# A nanobody against NADH dehydrogenase assembly factor 3

Let's begin with the surface that the nanobody covered: a patch made mostly of loops, with a bit of strand and a short stretch of helix, where nonpolar side chains lay among polar groups. It belonged to NADH dehydrogenase [ubiquinone] 1 alpha subcomplex assembly factor 3, from Pseudomonadota.

The target sequence was: MELTQEINSDRPMIQSYDASGVTVSGRLFAESFILMPHDTYPQIWAIEKFQDISTDVLDALFCTPWEALLLGTGSEHHLPGPDLLKLMARRNRTIDFMPSRSACATFNLLSMDRREVATAVILPLGH

The starting nanobody was: QVQLQESGGGLVQAGGSLRLSCAASGNIFSNFVMGWYRQAPGKEREFVAAINYYGSTNYADSVKGRFTISRDNAKNTVYLQMNSLKPEDTAVYYCASVFAAYWGQGTQVTVSS

Predicted starting complex, target first:
Amino acid sequence: MELTQEINSDRPMIQSYDASGVTVSGRLFAESFILMPHDTYPQIWAIEKFQDISTDVLDALFCTPWEALLLGTGSEHHLPGPDLLKLMARRNRTIDFMPSRSACATFNLLSMDRREVATAVILPLGH
Amino acid sequence: QVQLQESGGGLVQAGGSLRLSCAASGNIFSNFVMGWYRQAPGKEREFVAAINYYGSTNYADSVKGRFTISRDNAKNTVYLQMNSLKPEDTAVYYCASVFAAYWGQGTQVTVSS
Repeated sequence: MELTQEINSDRPMIQSYDASGVTVSGRLFAESFILMPHDTYPQIWAIEKFQDISTDVLDALFCTPWEALLLGTGSEHHLPGPDLLKLMARRNRTIDFMPSRSACATFNLLSMDRREVATAVILPLGH
Repeated sequence: QVQLQESGGGLVQAGGSLRLSCAASGNIFSNFVMGWYRQAPGKEREFVAAINYYGSTNYADSVKGRFTISRDNAKNTVYLQMNSLKPEDTAVYYCASVFAAYWGQGTQVTVSS
């Protein structure tokens, strides 16, 4: 019995995501947030746009435990620049960058597949 | 709502030590990445150290080997042990929830030569 259900009870799921925001654990988030695999509730992430992502911001994400981290770049797709790429190489770990809508959907899929997945999502999602 | 209060600052001679404390009150401390930042007069606020729930840490290069961050999750408290202090460490030190940008009021650390 426990082998078939244990992961769902310990993991947050993104219940909905649209132009008004993202709903996690019955709470609407209209600002950027982080959702860790061990958390039952997300943390507020004080990031408003992709340009706010510095090496210090990204390095803080490496201080947290995850096997895969999905970074939602907002309404549009953004790629990491040279400084962020160098940091990931130094850490010998990668963060997957994608539009925030894609991050929400992919997080749910990987979490349902019992992956140790985290997501850091920039809002708003756009229209 | 999270409230953060620093303590333990003061005046110390170069080469000395101080231990800063940050007590969190309010709703949620577990799962937060907690950190210390500092701001010297006329300078931008800079990162000092961070610690996650499991005790994994990260440090600015300028403080590695001299400063140690730790946390006591049962007391909702984060500590910064500062050893081998230098006049360049003089600043107001702020406790923060790193991702959510909740900040304490700050505590002054002054290192005299």

Numbering ran sequentially along each chain, with no antibody scheme. On the target, the patch comprised I34 in a strand, A60 through C63 in a helix, and the loop residues M36, D39, Y41 through I44, T64 and P65.

Every structure, gain and loss here was estimated by computation, and none was measured. Each mutant was built on the best design so far, which I'll call the working design, and compared with it. All changes were in the nanobody, which at the outset had no reliably modelled position on the target.

## F32Y/V33P

We start in CDR1, where F32Y/V33P underperformed in silico. The pair added a hydroxyl to one ring and constrained the backbone next door. Neither parent nor mutant could be placed with confidence, so contacts offered no explanation.

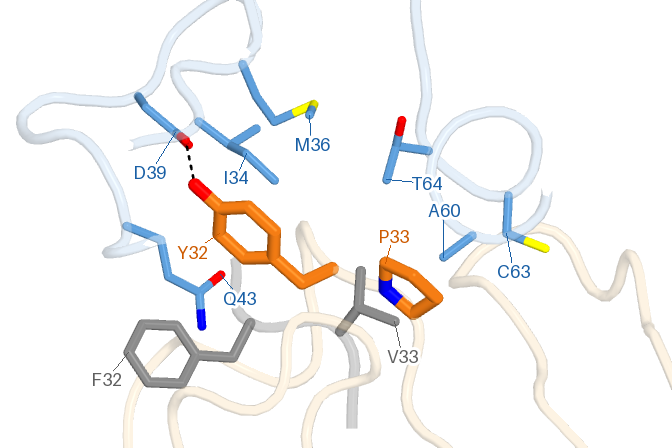
F32Y/V33P near target I34, M36 and Q43, with old side chains in gray, new ones in orange and target residues in blue. Here and below, any dashes link polar atoms that lie close in one sampled model; the description keeps to bonds found in a majority of the models.

## V33Q/F99V

Predicted binding was weaker for V33Q/F99V, which made a CDR1 side chain polar and shrank an aromatic one in CDR3. The binding mode stayed uncertain, and the two effects could not be separated.

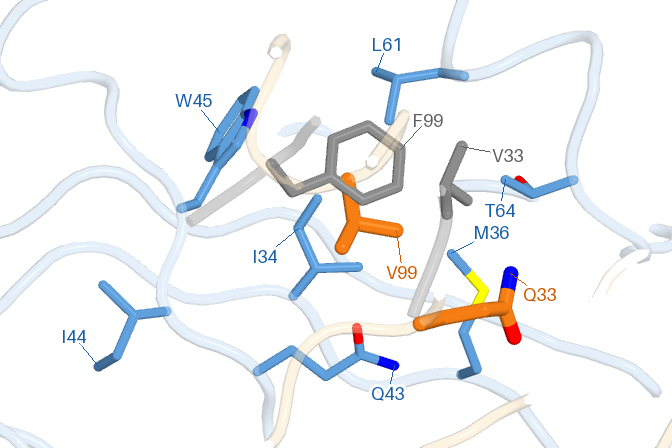
V33Q/F99V with target I34, M36, Q43 and L61.

## Y54D/S56T

Over in CDR2, Y54D/S56T was computed to be unfavorable. It traded a ring for a negative charge and added a methyl group nearby, again without yielding an interface we could interpret.

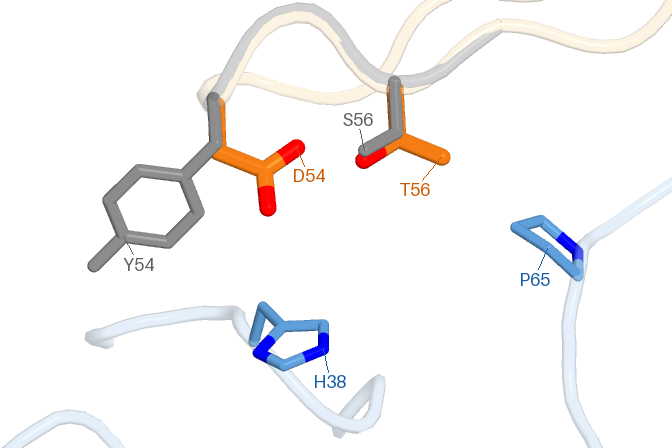
Y54D/S56T near target H38 and P65, with the old binder laid onto the new pose.

## N31D/A100L

N31D/A100L was expected to reduce affinity. With an acid in CDR1 and more hydrophobic bulk in CDR3, the nanobody still had no well-defined position.

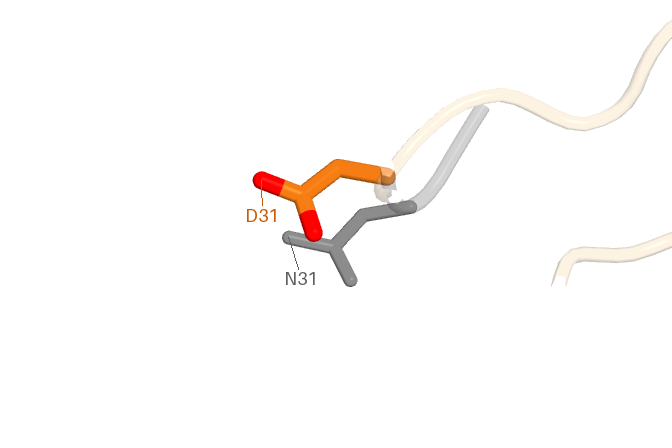
N31D, with the old binder laid onto the new pose and no target residue close enough to draw.

## F99L

The single CDR3 change F99L was predicted to destabilize the complex. Leucine kept the hydrophobic character but lacked the flat ring, though neither model was secure enough to show why that might matter. The starting sequence remained the working design.

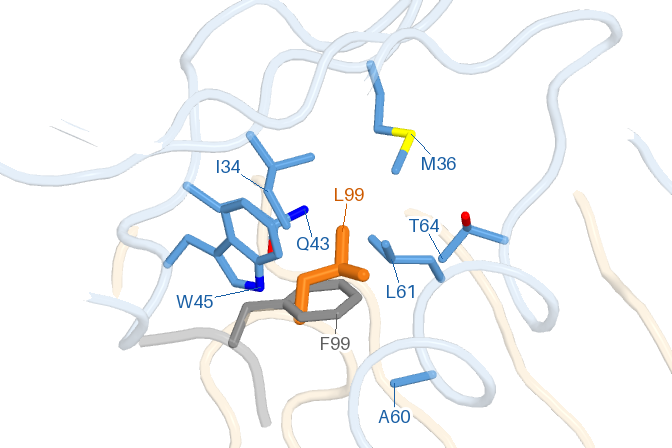
F99L among target I34, M36, W45 and L61.

## F29D/N52S

F29D/N52S was predicted to stabilize the complex, and it became the working design. Now we had a credible binding mode. In CDR1, D29 only grazed target R27 and Y41, while S52 in CDR2 made no consistent contact.

Such faint contacts hardly explained the gain. Removing a poorly fitting ring or shortening the asparagine may have let the nanobody settle, but neither change could be credited alone.

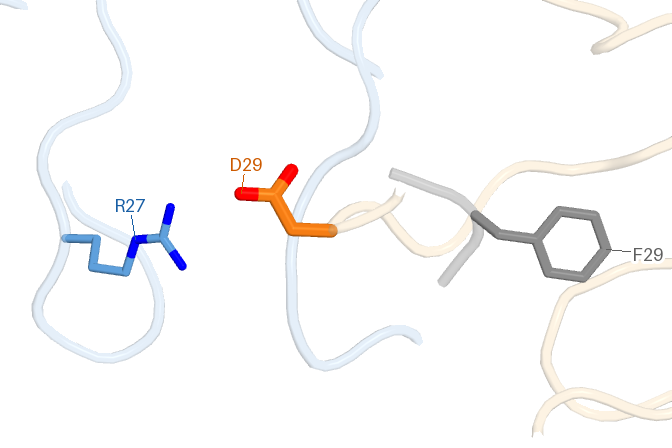
F29D near target R27, with the old binder laid onto the new pose.

## F99G

F99G was computed to be highly unfavorable. In the working design, F99 nestled against target I34, W45, A60, L61 and T64, and its backbone formed a hydrogen bond with that of target A46. With glycine, the defined binding mode disappeared. Deleting the ring probably left this largely hydrophobic site empty, and may also have loosened CDR3.

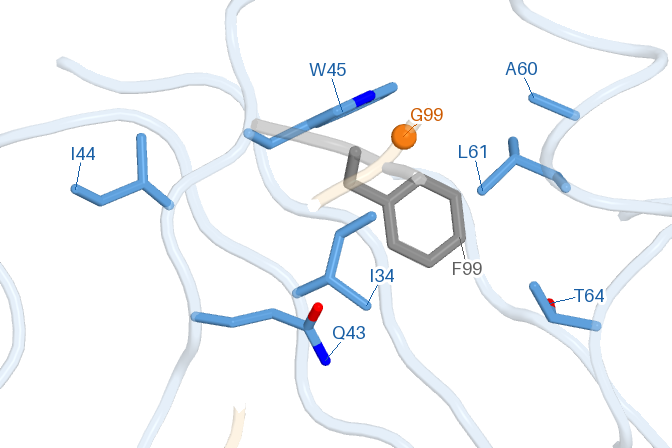
F99G laid onto the earlier design's pose, with target I34, W45, A60, L61 and T64.

## F99H

What about another ring? F99H also underperformed in silico by a wide margin, and could not be placed reliably. Histidine is smaller and more polar than phenylalanine, and its nitrogens need hydrogen-bond partners. Together with the leucine and glycine results, this suggested that the site preferred a side chain both large and nonpolar.

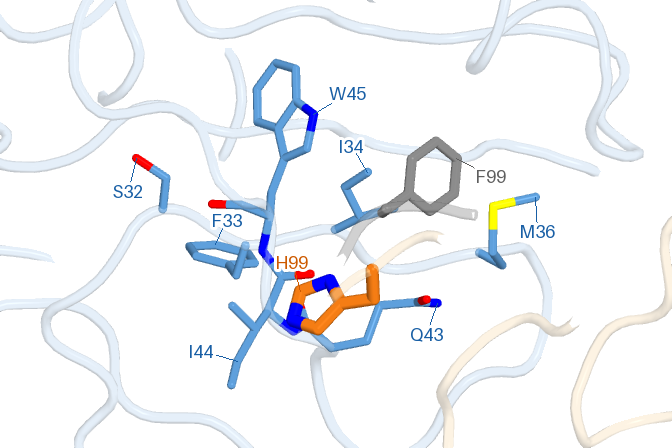
F99H laid onto the earlier design's pose, with target F33, I34, M36 and W45.

## V33P

Taken alone, V33P was expected to reduce affinity sharply. V33 had rested against target M36 and used its backbone to form a hydrogen bond with target Q43, whereas the mutant had no dependable pose. Proline lacks a backbone NH and restricts the shape of a loop, and either property could have disrupted that bond.

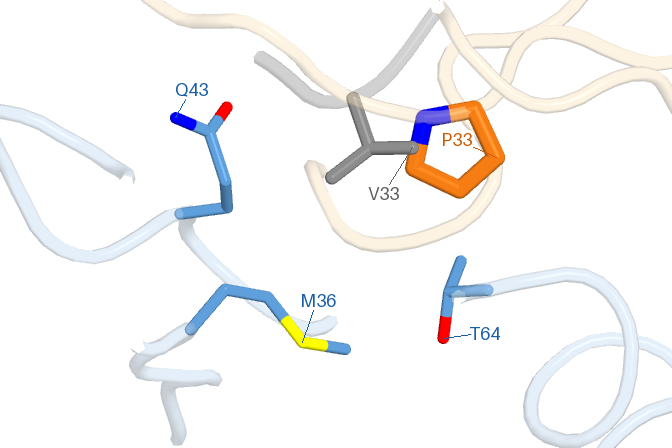
V33P beside target M36, Q43 and T64.

## N58W/F99P

Predicted binding was much weaker with N58W/F99P. N58, in CDR2, had lain against target C63 and formed a hydrogen bond with its backbone. Tryptophan replaced that compact amide with a bulky ring system, while proline removed the phenyl ring from CDR3. The model no longer settled on the target. Given the other substitutions at 99, the proline alone might have accounted for that.

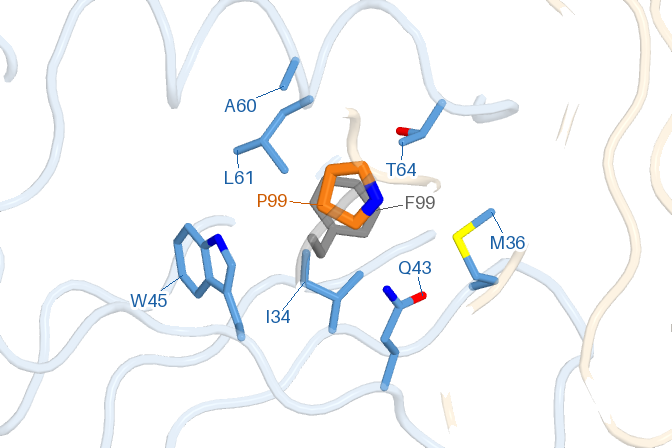
F99P with target I34, W45, A60, L61 and T64.

## F32N/N58Y

F32N/N58Y was predicted to destabilize the complex severely, and its placement was again uncertain. F32 had merely brushed target Q43, whereas N58 had held the backbone of target C63. That made the tyrosine the likelier cause, although the asparagine at 32 may have contributed.

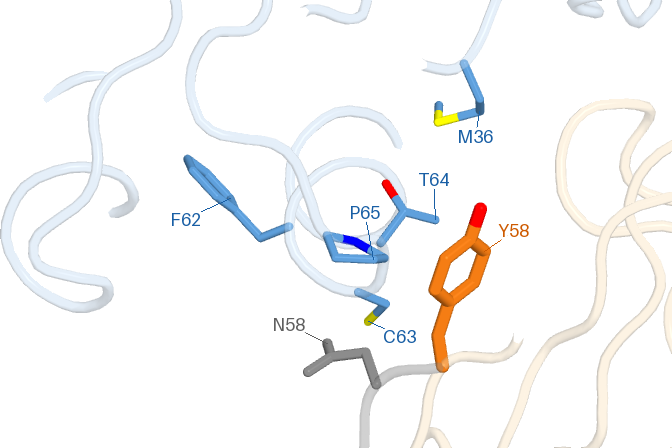
N58Y beside target F62, C63, T64 and P65.

## F32A

F32A outperformed the working design in silico and took its place. Alanine, like the phenylalanine before it, scarcely reached target Q43, so look instead at its neighbors in CDR1. D29 now leaned on target Q43 and formed a hydrogen bond with the backbone of target I44, and N31 gained one with the backbone of target Y41. Removing a bulky ring that contributed little apparently let the loop lie closer.

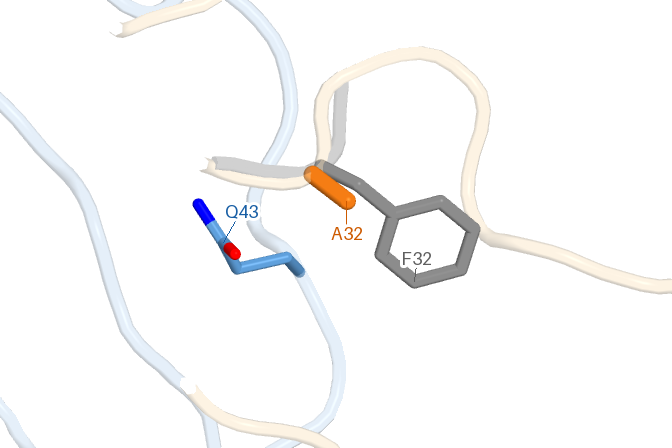
F32A beside target Q43.

## S52T

S52T was expected to enhance affinity and was carried forward. Serine had been only just within reach of target P65, whereas threonine sat against both P65 and M36. Its extra methyl group probably filled a small gap between these nonpolar side chains, while the hydroxyl was retained.

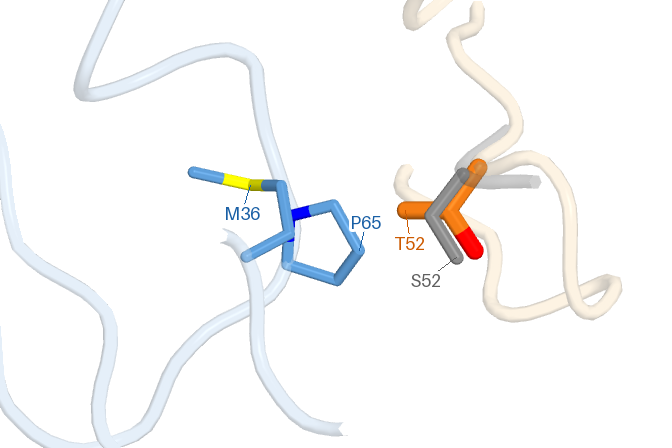
S52T with target M36 and P65.

## N31P/N58D

N31P/N58D was computed to be strongly unfavorable. P31 contacted target D39 and Y41 and made a backbone hydrogen bond to target Q43, but the asparagine's bond to the Y41 backbone was gone. D58 still touched target C63, yet lost both the hydrogen bond to its backbone and the contact with target P65. Aspartate cannot donate a hydrogen bond as an amide does, which plausibly mattered here.

Elsewhere, D29 let go of target Q43 and I44, and V33 left target M36. CDR3 gained backbone bonds, from F99 to target A46 and from A100 to target I44, and F99 touched target W45. Those gains evidently did not compensate, and we could not assign the loss to either change alone.

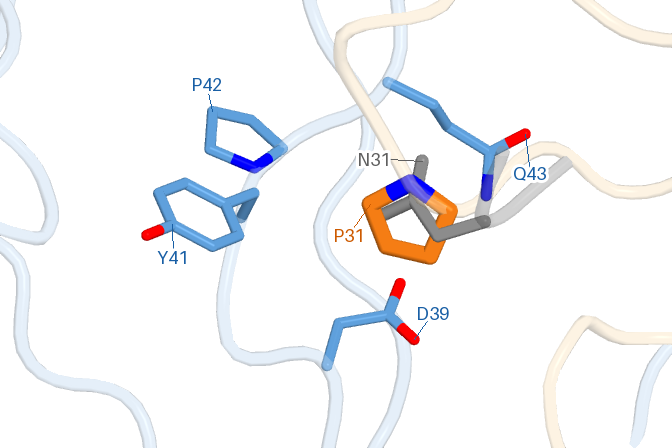
N31P with target D39, Y41, P42 and Q43.

## D29Y/A32F

For D29Y/A32F, predicted binding was weaker. Y29 found no lasting partner, giving up the aspartate's contact with target Q43 and its bond to the I44 backbone. The restored F32 remained at the fringe of Q43. F99 gained target W45 and the A46 backbone bond but lost Q43, while V33 lost target T64 and V98 lost target A60.

The result fitted the idea that this part of CDR1 sat better without large rings, though both changes may have played a part.

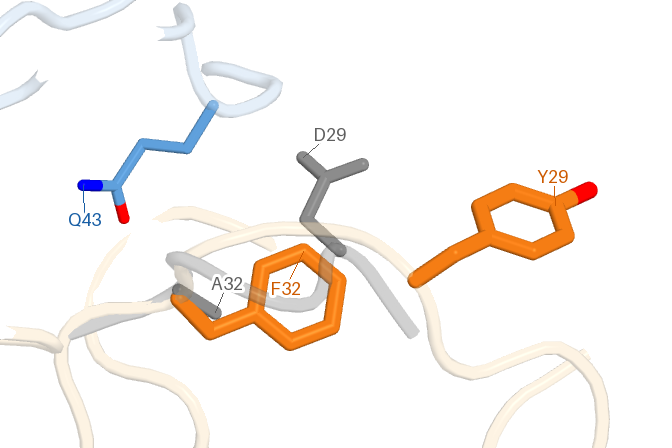
D29Y/A32F near target Q43, with the old binder laid onto the new pose.

## Y54G/S56G

Y54G/S56G was predicted to stabilize the complex and became the working design. Y54 had lain against target H38 and D39 and formed a hydrogen bond with target T40. G54 instead bonded to D39 through its backbone. S56 had rested on target P65, which G56 only skimmed.

So side-chain contacts were lost, and the prediction still improved. Glycine permits backbone angles that other residues find costly, and CDR2 may have taken a more comfortable shape, but the two changes were never tested separately.

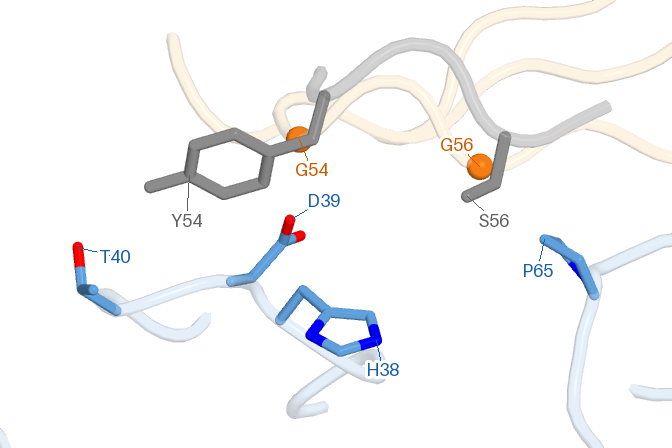
Y54G/S56G with target H38, D39, T40 and P65.

## What this target wanted from a binder

The best design overall carried F29D/F32A/N52T/Y54G/S56G. It far outperformed the starting nanobody in silico, and its interface was modelled with confidence.

Its sequence was: QVQLQESGGGLVQAGGSLRLSCAASGNIDSNAVMGWYRQAPGKEREFVAAITYGGGTNYADSVKGRFTISRDNAKNTVYLQMNSLKPEDTAVYYCASVFAAYWGQGTQVTVSS

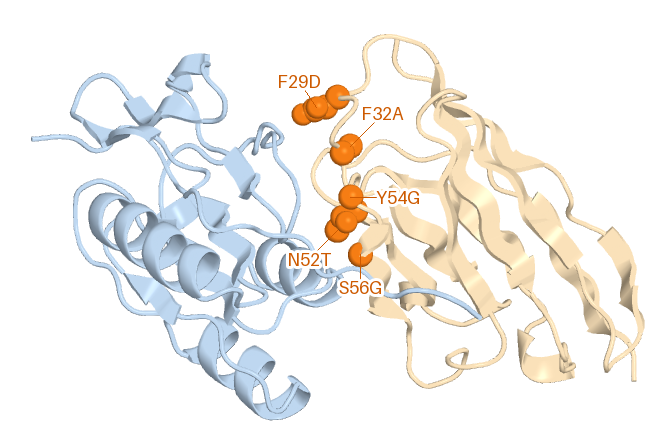
The whole final complex, with the target in pale blue, the binder in pale orange and side chains that differ from the start as orange spheres.

Above all, the predictions favored a large nonpolar ring at nanobody position 99, where phenylalanine ended up against target I34, M36, Q43, A60, L61 and T64. Nonpolar contacts around it came from V98 on target A60, V33 on target T64, and framework F47 on target C63, although positions 47 and 98 were never varied. At 52, threonine suited the space beside target M36 and P65 better than serine did.

The models also favored compact residues making hydrogen bonds that involved a backbone. D29 reached the backbone of target I44, and N58 reached those of F62 and C63 while lying along C63, T64 and P65. V33 and G54 used their own backbones to bond to target Q43 and D39, respectively. Small residues were preferred nearby, with alanine at 32 and glycines, as a pair, at 54 and 56.

The clearest things to avoid were a smaller or more polar residue at 99, proline at 33, and phenylalanine at 32. A ring at 29, proline at 31, and a ring or an acid at 58 also looked unpromising, though that evidence came only from paired changes. In these predictions, the target favored a well-filled hydrophobic site, flanked by loops trim enough to lie close and form hydrogen bonds.